Mutating a helical minibinder against a bacterial cupin

Target, a bacterial cupin type-2 domain-containing protein: MALVEQAFITPKNHVDFKAHPIINNQKDELLDCAIAFISPNGGGPNPDHIHVHDHFFTVIKGEIEIHSDNNRILLKEGMSYRVNGQSMHSVWNKGDIEAQVLGISLLQKNCI

Starting binder, 64 residues: MDEELKEIYFKHVRAIEQMPKKGYMREAAELLAEFFEKAKARGYSIDEILDFMAEAIIEYAKEN

The site was a largely hydrophobic surface of the target's strands, including Ile22, Ile23, Ile35, Phe56, Ile60 and Ile104, bordered by loops carrying Asp28, Glu29 and Leu30. Three binder helices and a loop lay against it. All structures and effects here were computed, without experimental confirmation. Each variant was made from, and compared with, the reference, meaning the best design so far.

1. Here Tyr9→Glu/Met25→Gln/Phe36→Leu was predicted to lower binding sharply, and no reliable pose emerged. Tyr9 had only grazed the target, while Met25 had rested on target Phe8 and His20, and Phe36 on target Leu30. Added polarity may have suited this surface poorly, but no single mutation could be blamed.

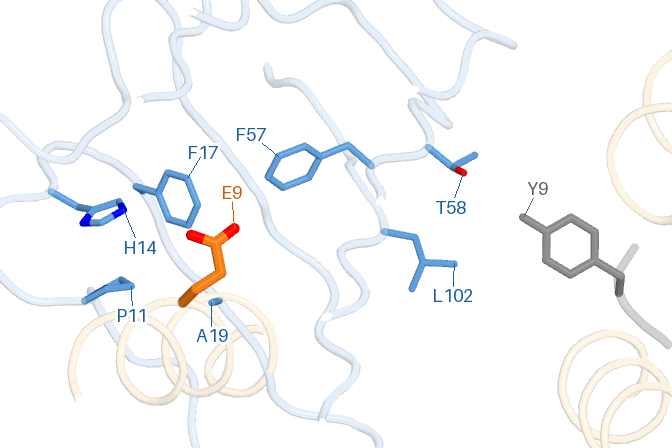
Tyr9→Glu, overlaid on the earlier pose near target Thr58 and Leu102, with old side chains gray, new ones orange and target residues blue. Only one of the repeated predictions is pictured each time, with dashes for its possible hydrogen bonds; a bond that most other predictions lack is treated as absent in the text.

2. The predicted effect of Phe36→Tyr was unfavorable for binding. The ring, on helix 2, had lain against target Leu30. Tyrosine adds only a hydroxyl, but the pose became uncertain, so the contacts could not explain the loss.

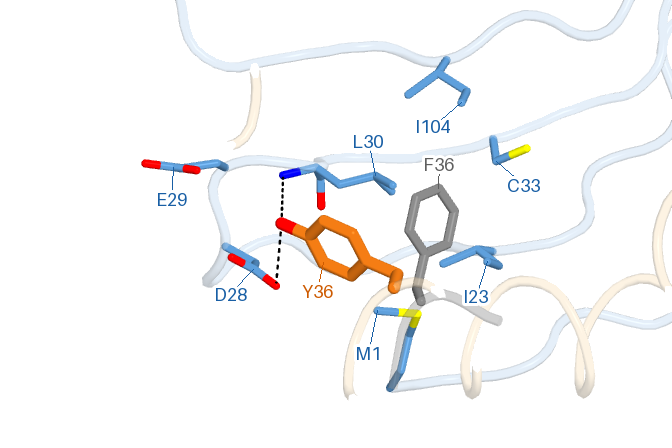
Phe36→Tyr near target Asp28 and Leu30.

3. The Ala29→Gln/Phe36→Arg variant was predicted to bind far less tightly than the reference. The original residues had met target Ile22 and Leu30, respectively. Placing polar and charged groups against these hydrocarbons was plausibly costly, though there was no dependable pose to inspect.

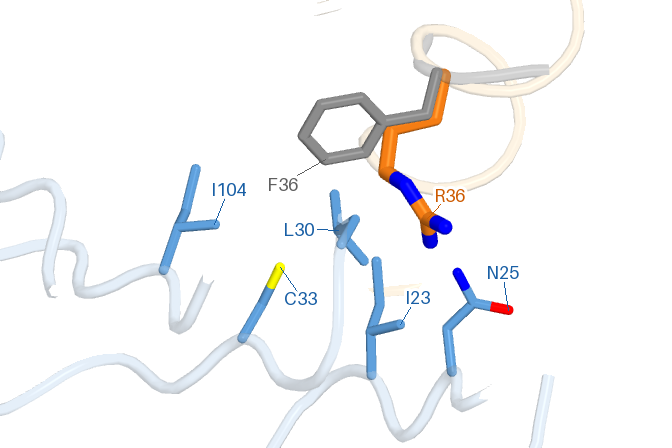
Phe36→Arg, overlaid on the earlier pose near target Ile23 and Leu30.

4. Leu32→Val/Lys40→Tyr/Ile46→Lys greatly weakened predicted affinity and left the pose unresolved. Leu32 had packed against target Ile23 and Cys33, Lys40 had formed a salt bridge with target Asp28, and Ile46 had touched target Glu29 and Leu106. Shorter reach, a lost charge pair or a charge beside leucine could each have contributed.

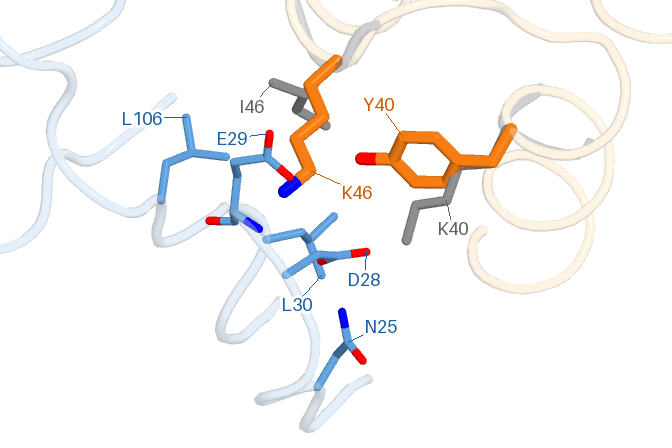
Ile46→Lys and Lys40→Tyr, overlaid on the earlier pose near target Asp28, Glu29 and Leu106.

5. Here Leu32→Tyr/Ile46→Ala/Asp47→Ser lowered predicted binding steeply, again without a trustworthy pose. Tyrosine may have crowded target Ile23 and Cys33, and alanine offered little to cover target Leu106. Serine also lacked the charge that had paired Asp47 with target Arg82 and Lys109.

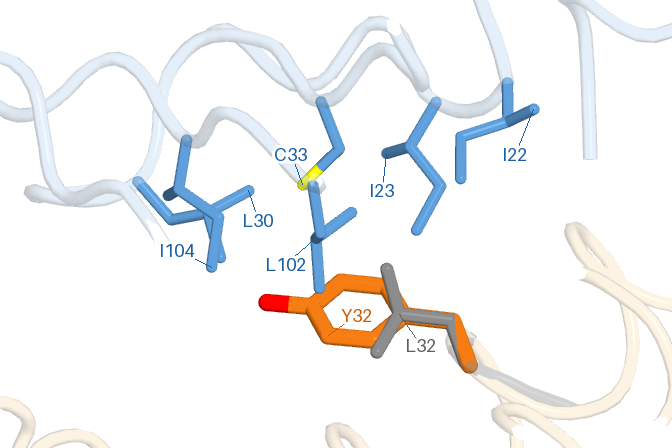
Leu32→Tyr, overlaid on the earlier pose near target Ile23 and Cys33.

6. The predicted effect of Ile58→Ala was favorable, and this variant became the reference. Ile58, on helix 3, had only brushed target Gly78, whereas Ala58 formed a backbone-to-backbone hydrogen bond with it. Removing a branched side chain probably let the main chains approach.

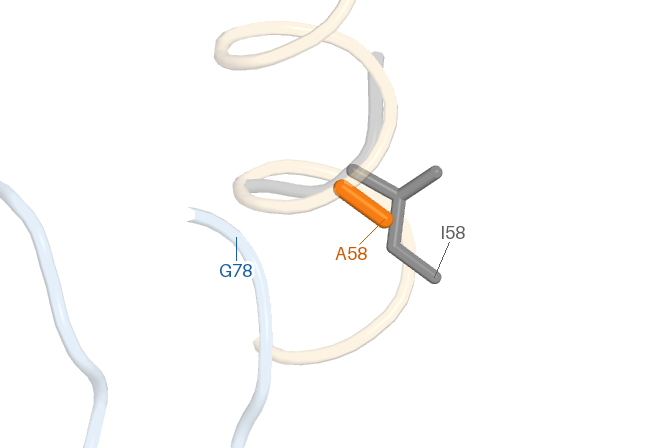
Ile58→Ala beside target Gly78.

7. The Val13→Ile/Met25→Ala variant was predicted to bind more tightly than the reference, and both mutations were carried forward. Ile13, on helix 1, kept valine's contact with target Ile60 and perhaps filled that space better. Met25 had by now spanned target Val4, Glu5, His20 and Ile22, while Ala25 retained only His20. The contacts did not explain the gain, and neither mutation was tested alone.

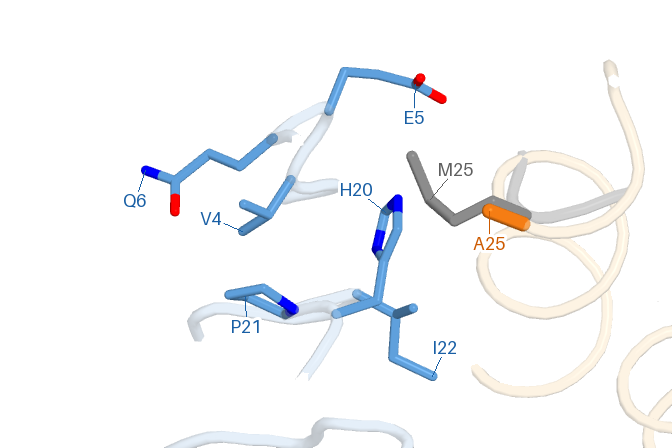
Met25→Ala near target Val4, Glu5, His20 and Ile22.

8. Ile16→Leu/Leu32→Ile/Leu50→Lys severely weakened predicted affinity, with no credible pose. Ile16 had sat on target Ile35 and Ile60, Leu32 on target Ile23 and Cys33, and Leu50 on target Phe56. Lysine brought a charge to a hydrophobic contact, a likely cost, although the two isomer swaps also changed shape.

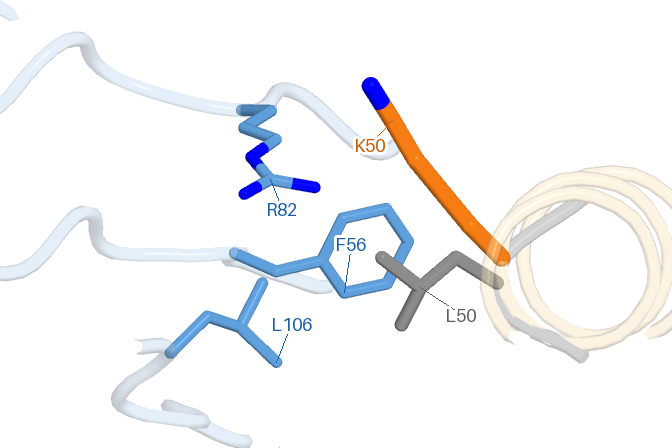
Leu50→Lys, overlaid on the earlier pose near target Phe56, Arg82 and Leu106.

9. Here Pro20→Asp/Glu30→Ala/Leu32→Pro was predicted to lower binding. Positions 20 and 30 let go of target Phe8 and Leu3, and position 32 traded target Ile23 and Cys33 for Ile22. Binder Ala25 also left target His20. Binder Phe36 and Met53 gained contacts with target Ile104 and Phe56, apparently too little to compensate, and proline may have strained helix 2.

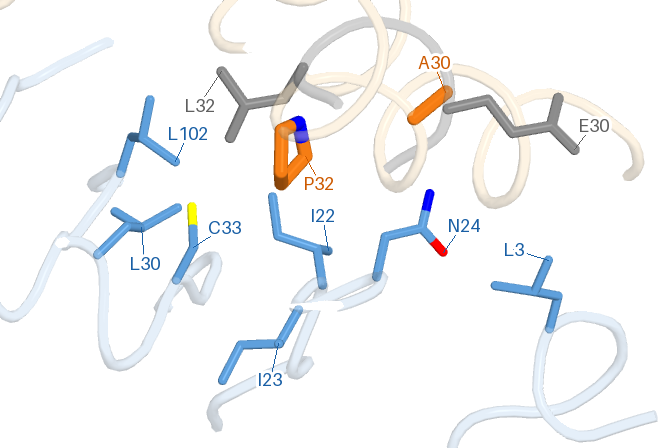
Leu32→Pro and Glu30→Ala near target Leu3, Ile22, Ile23 and Cys33.

10. The predicted effect of Ile57→Ala was neutral, so the reference stood. Isoleucine had packed against target Thr58 and Gly78, which alanine scarcely reached, while binder Leu50 picked up target Leu106. Either the old contact was worth little or the new one offset it.

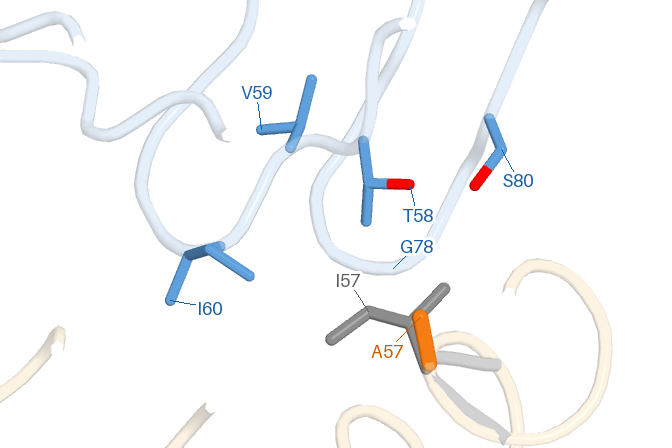
Ile57→Ala near target Thr58 and Gly78.

11. The Ile46→His/Leu50→Tyr variant was expected to bind much less tightly than the reference. These neighbors on helix 3 had covered target Glu29, Leu106 and Phe56. Rigid, partly polar rings may have fitted worse than aliphatic chains, but no reliable pose was available to check.

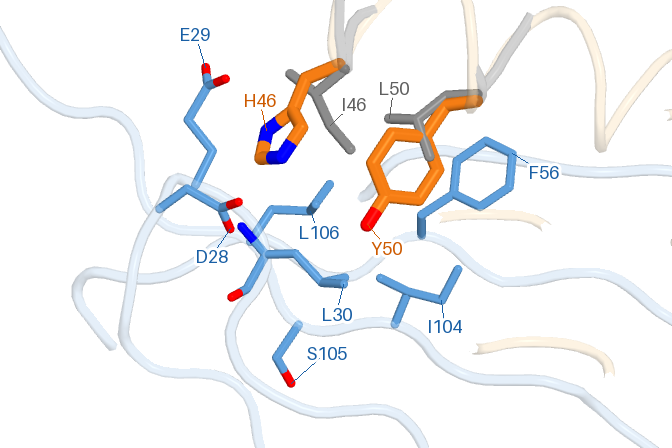
Leu50→Tyr and Ile46→His, overlaid on the earlier pose near target Glu29, Phe56 and Leu106.

12. Leu32→Asn/Ile46→Thr weakened predicted affinity. Asn32 touched target Ile22 instead of Ile23 and Cys33, and Thr46 hydrogen-bonded to target Glu29 but no longer covered Leu106. The new bond apparently did not repay the lost hydrophobic packing.

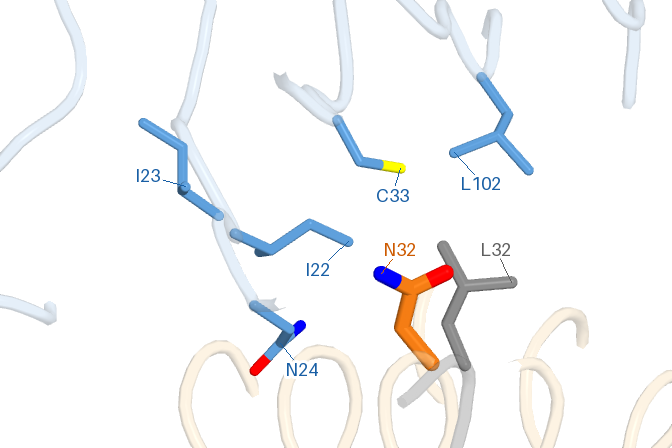
Leu32→Asn near target Ile22, Ile23 and Cys33.

13. Here Met19→Phe/Ala28→Glu/Glu30→Lys lowered predicted binding by a large margin. In the binder's loop, Phe19 kept methionine's contacts with target Phe8, His20 and Phe37 but missed Ile35, perhaps because a ring cannot bend as methionine does. Glu28, replacing an alanine with no lasting contact, just skimmed target His20, and Lys30 largely lost glutamate's hold on target Leu3.

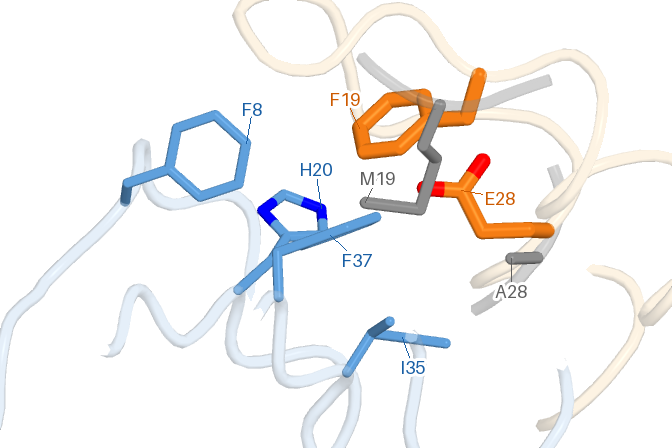
Met19→Phe and Ala28→Glu near target Phe8, His20, Ile35 and Phe37.

14. The predicted effect of His12→Thr/Ile46→Met/Ile57→Ala was favorable, making this the new reference. Thr12 gave up faint contacts with target Ile22 and Leu102, while Met46 preserved those with target Glu29 and Leu106. Ala57 again loosened from target Thr58 and Gly78, and binder Leu50 again reached target Leu106. Binder Ile16 gained packing and a backbone hydrogen bond with target Gln100. Since Ile57→Ala alone had been neutral, the gain probably required at least one of the other mutations.

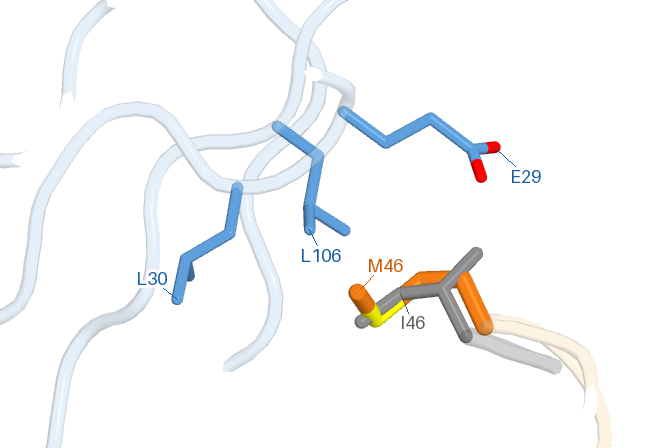
Ile46→Met near target Glu29, Leu30 and Leu106.

15. The Ala25→His/Met46→Ile/Ala54→Glu variant was predicted to bind less tightly than the reference. His25 added a hydrogen bond to target His20, Ile46 kept methionine's partners, and Glu54 settled against target Ser80, which alanine had only grazed. Binder Phe36 gained target Cys33, and binder Pro20 moved from target Phe8 to Phe37. However, binder Ile16 lost its hold on target Gln100, which may have outweighed the additions.

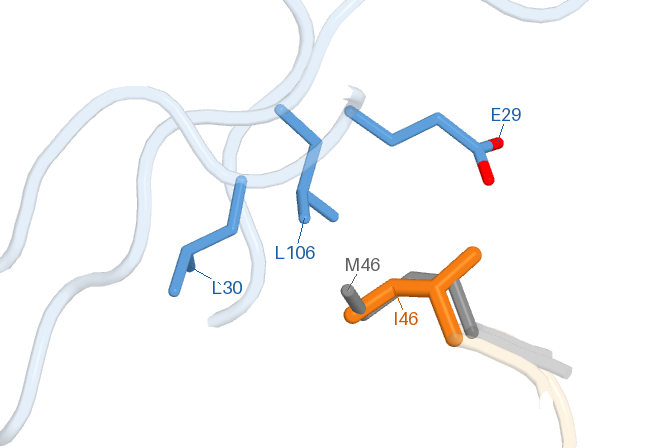
Met46→Ile near target Glu29, Leu30 and Leu106.

16. Ala29→Trp/Met53→Ala/Ala54→Ser weakened predicted affinity. Trp29 extended alanine's contact with target Ile22 to Leu3 and Ile23, binder Arg26 reached target Leu3, and position 54 stayed marginal. But Ala53 abandoned target Phe56 and Ile104, and binder Leu50 slipped off target Leu106. Added bulk on helix 2 seemingly could not replace this packing by helix 3.

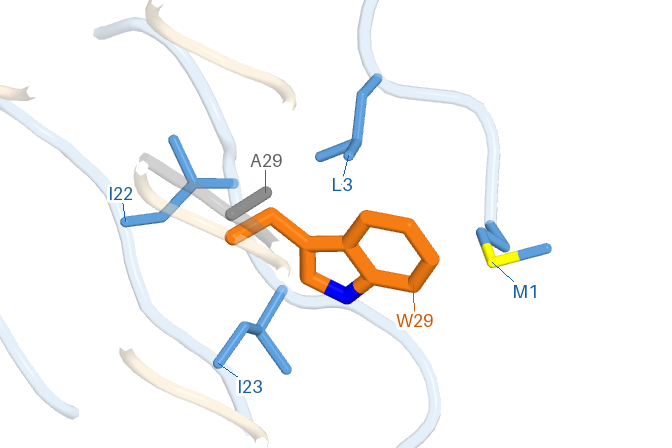
Ala29→Trp near target Leu3, Ile22 and Ile23.

17. Here Phe36→Tyr kept predicted binding steady, and it was not adopted. Tyrosine preserved the contacts with target Met1 and Leu30 and added packing and a hydrogen bond with target Asp28, perhaps only repaying the cost of shedding water. The same mutation had been unfavorable in variant 2, so its effect appeared to depend on the rest of the binder.

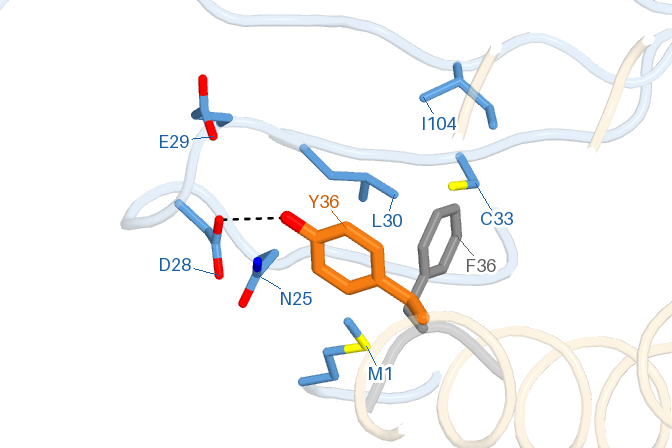
Phe36→Tyr near target Met1, Asp28 and Leu30.

18. The predicted effect of Ala33→Leu/Phe36→Leu/Ala54→Gln was neutral, leaving the reference unchanged. Position 33 exchanged target Met1 for Leu3 and Ile23, Leu36 kept target Leu30 but lost Met1, and Gln54 packed more fully against target Ser80. Binder Met53 lost target Phe56. These gains and losses may have roughly cancelled.

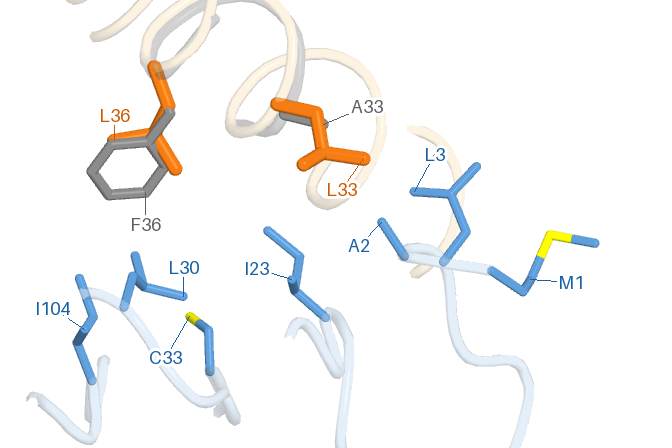
Ala33→Leu and Phe36→Leu near target Met1, Leu3, Ile23 and Leu30.

The best design was variant 14, carrying His12→Thr/Val13→Ile/Met25→Ala/Ile46→Met/Ile57→Ala/Ile58→Ala. Its interface was modelled with confidence, and it was predicted to bind far better than the starting binder.

Final binder: MDEELKEIYFKTIRAIEQMPKKGYAREAAELLAEFFEKAKARGYSMDEILDFMAEAAAEYAKEN

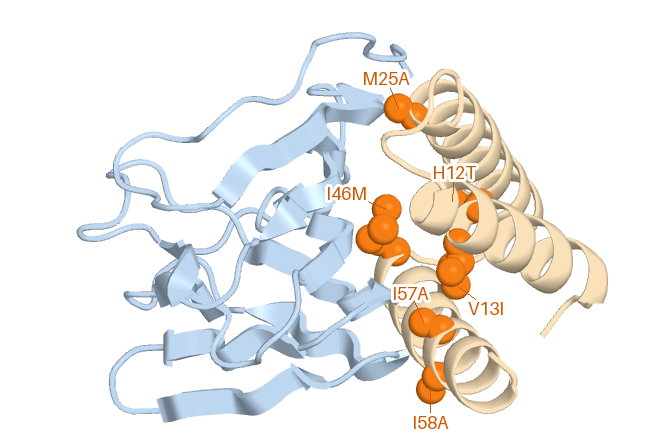
The final complex, with the target pale blue, the binder pale orange and side chains that differ from the start as orange spheres.

The predictions favor a binder that covers this target's hydrophobic strands with aliphatic side chains. Binder Ile13 and Ile16 met target Ile60, Met19 reached target Ile35 and Phe37, and Leu32 fitted target Ile23 and Cys33. Binder Met46, Leu50 and Met53 together covered target Phe56, Ile104 and Leu106. Every variant that replaced Leu32 or Leu50 fared worse, although each carried other mutations too.

Around this core, the predictions favor alanine at binder position 58, allowing a backbone hydrogen bond to target Gly78, and keeping Ile16 against target Gln100. Alanine sufficed at binder positions 25 and 57, and position 36 accepted tyrosine or leucine in the later variants. Binder Arg26, Lys40 and Asp47 formed salt bridges with target Glu5, Asp28 and Arg82, though their value was never isolated. The predictions argue against charges or rings at the core aliphatic positions, and against giving up hydrophobic packing for a side-chain hydrogen bond.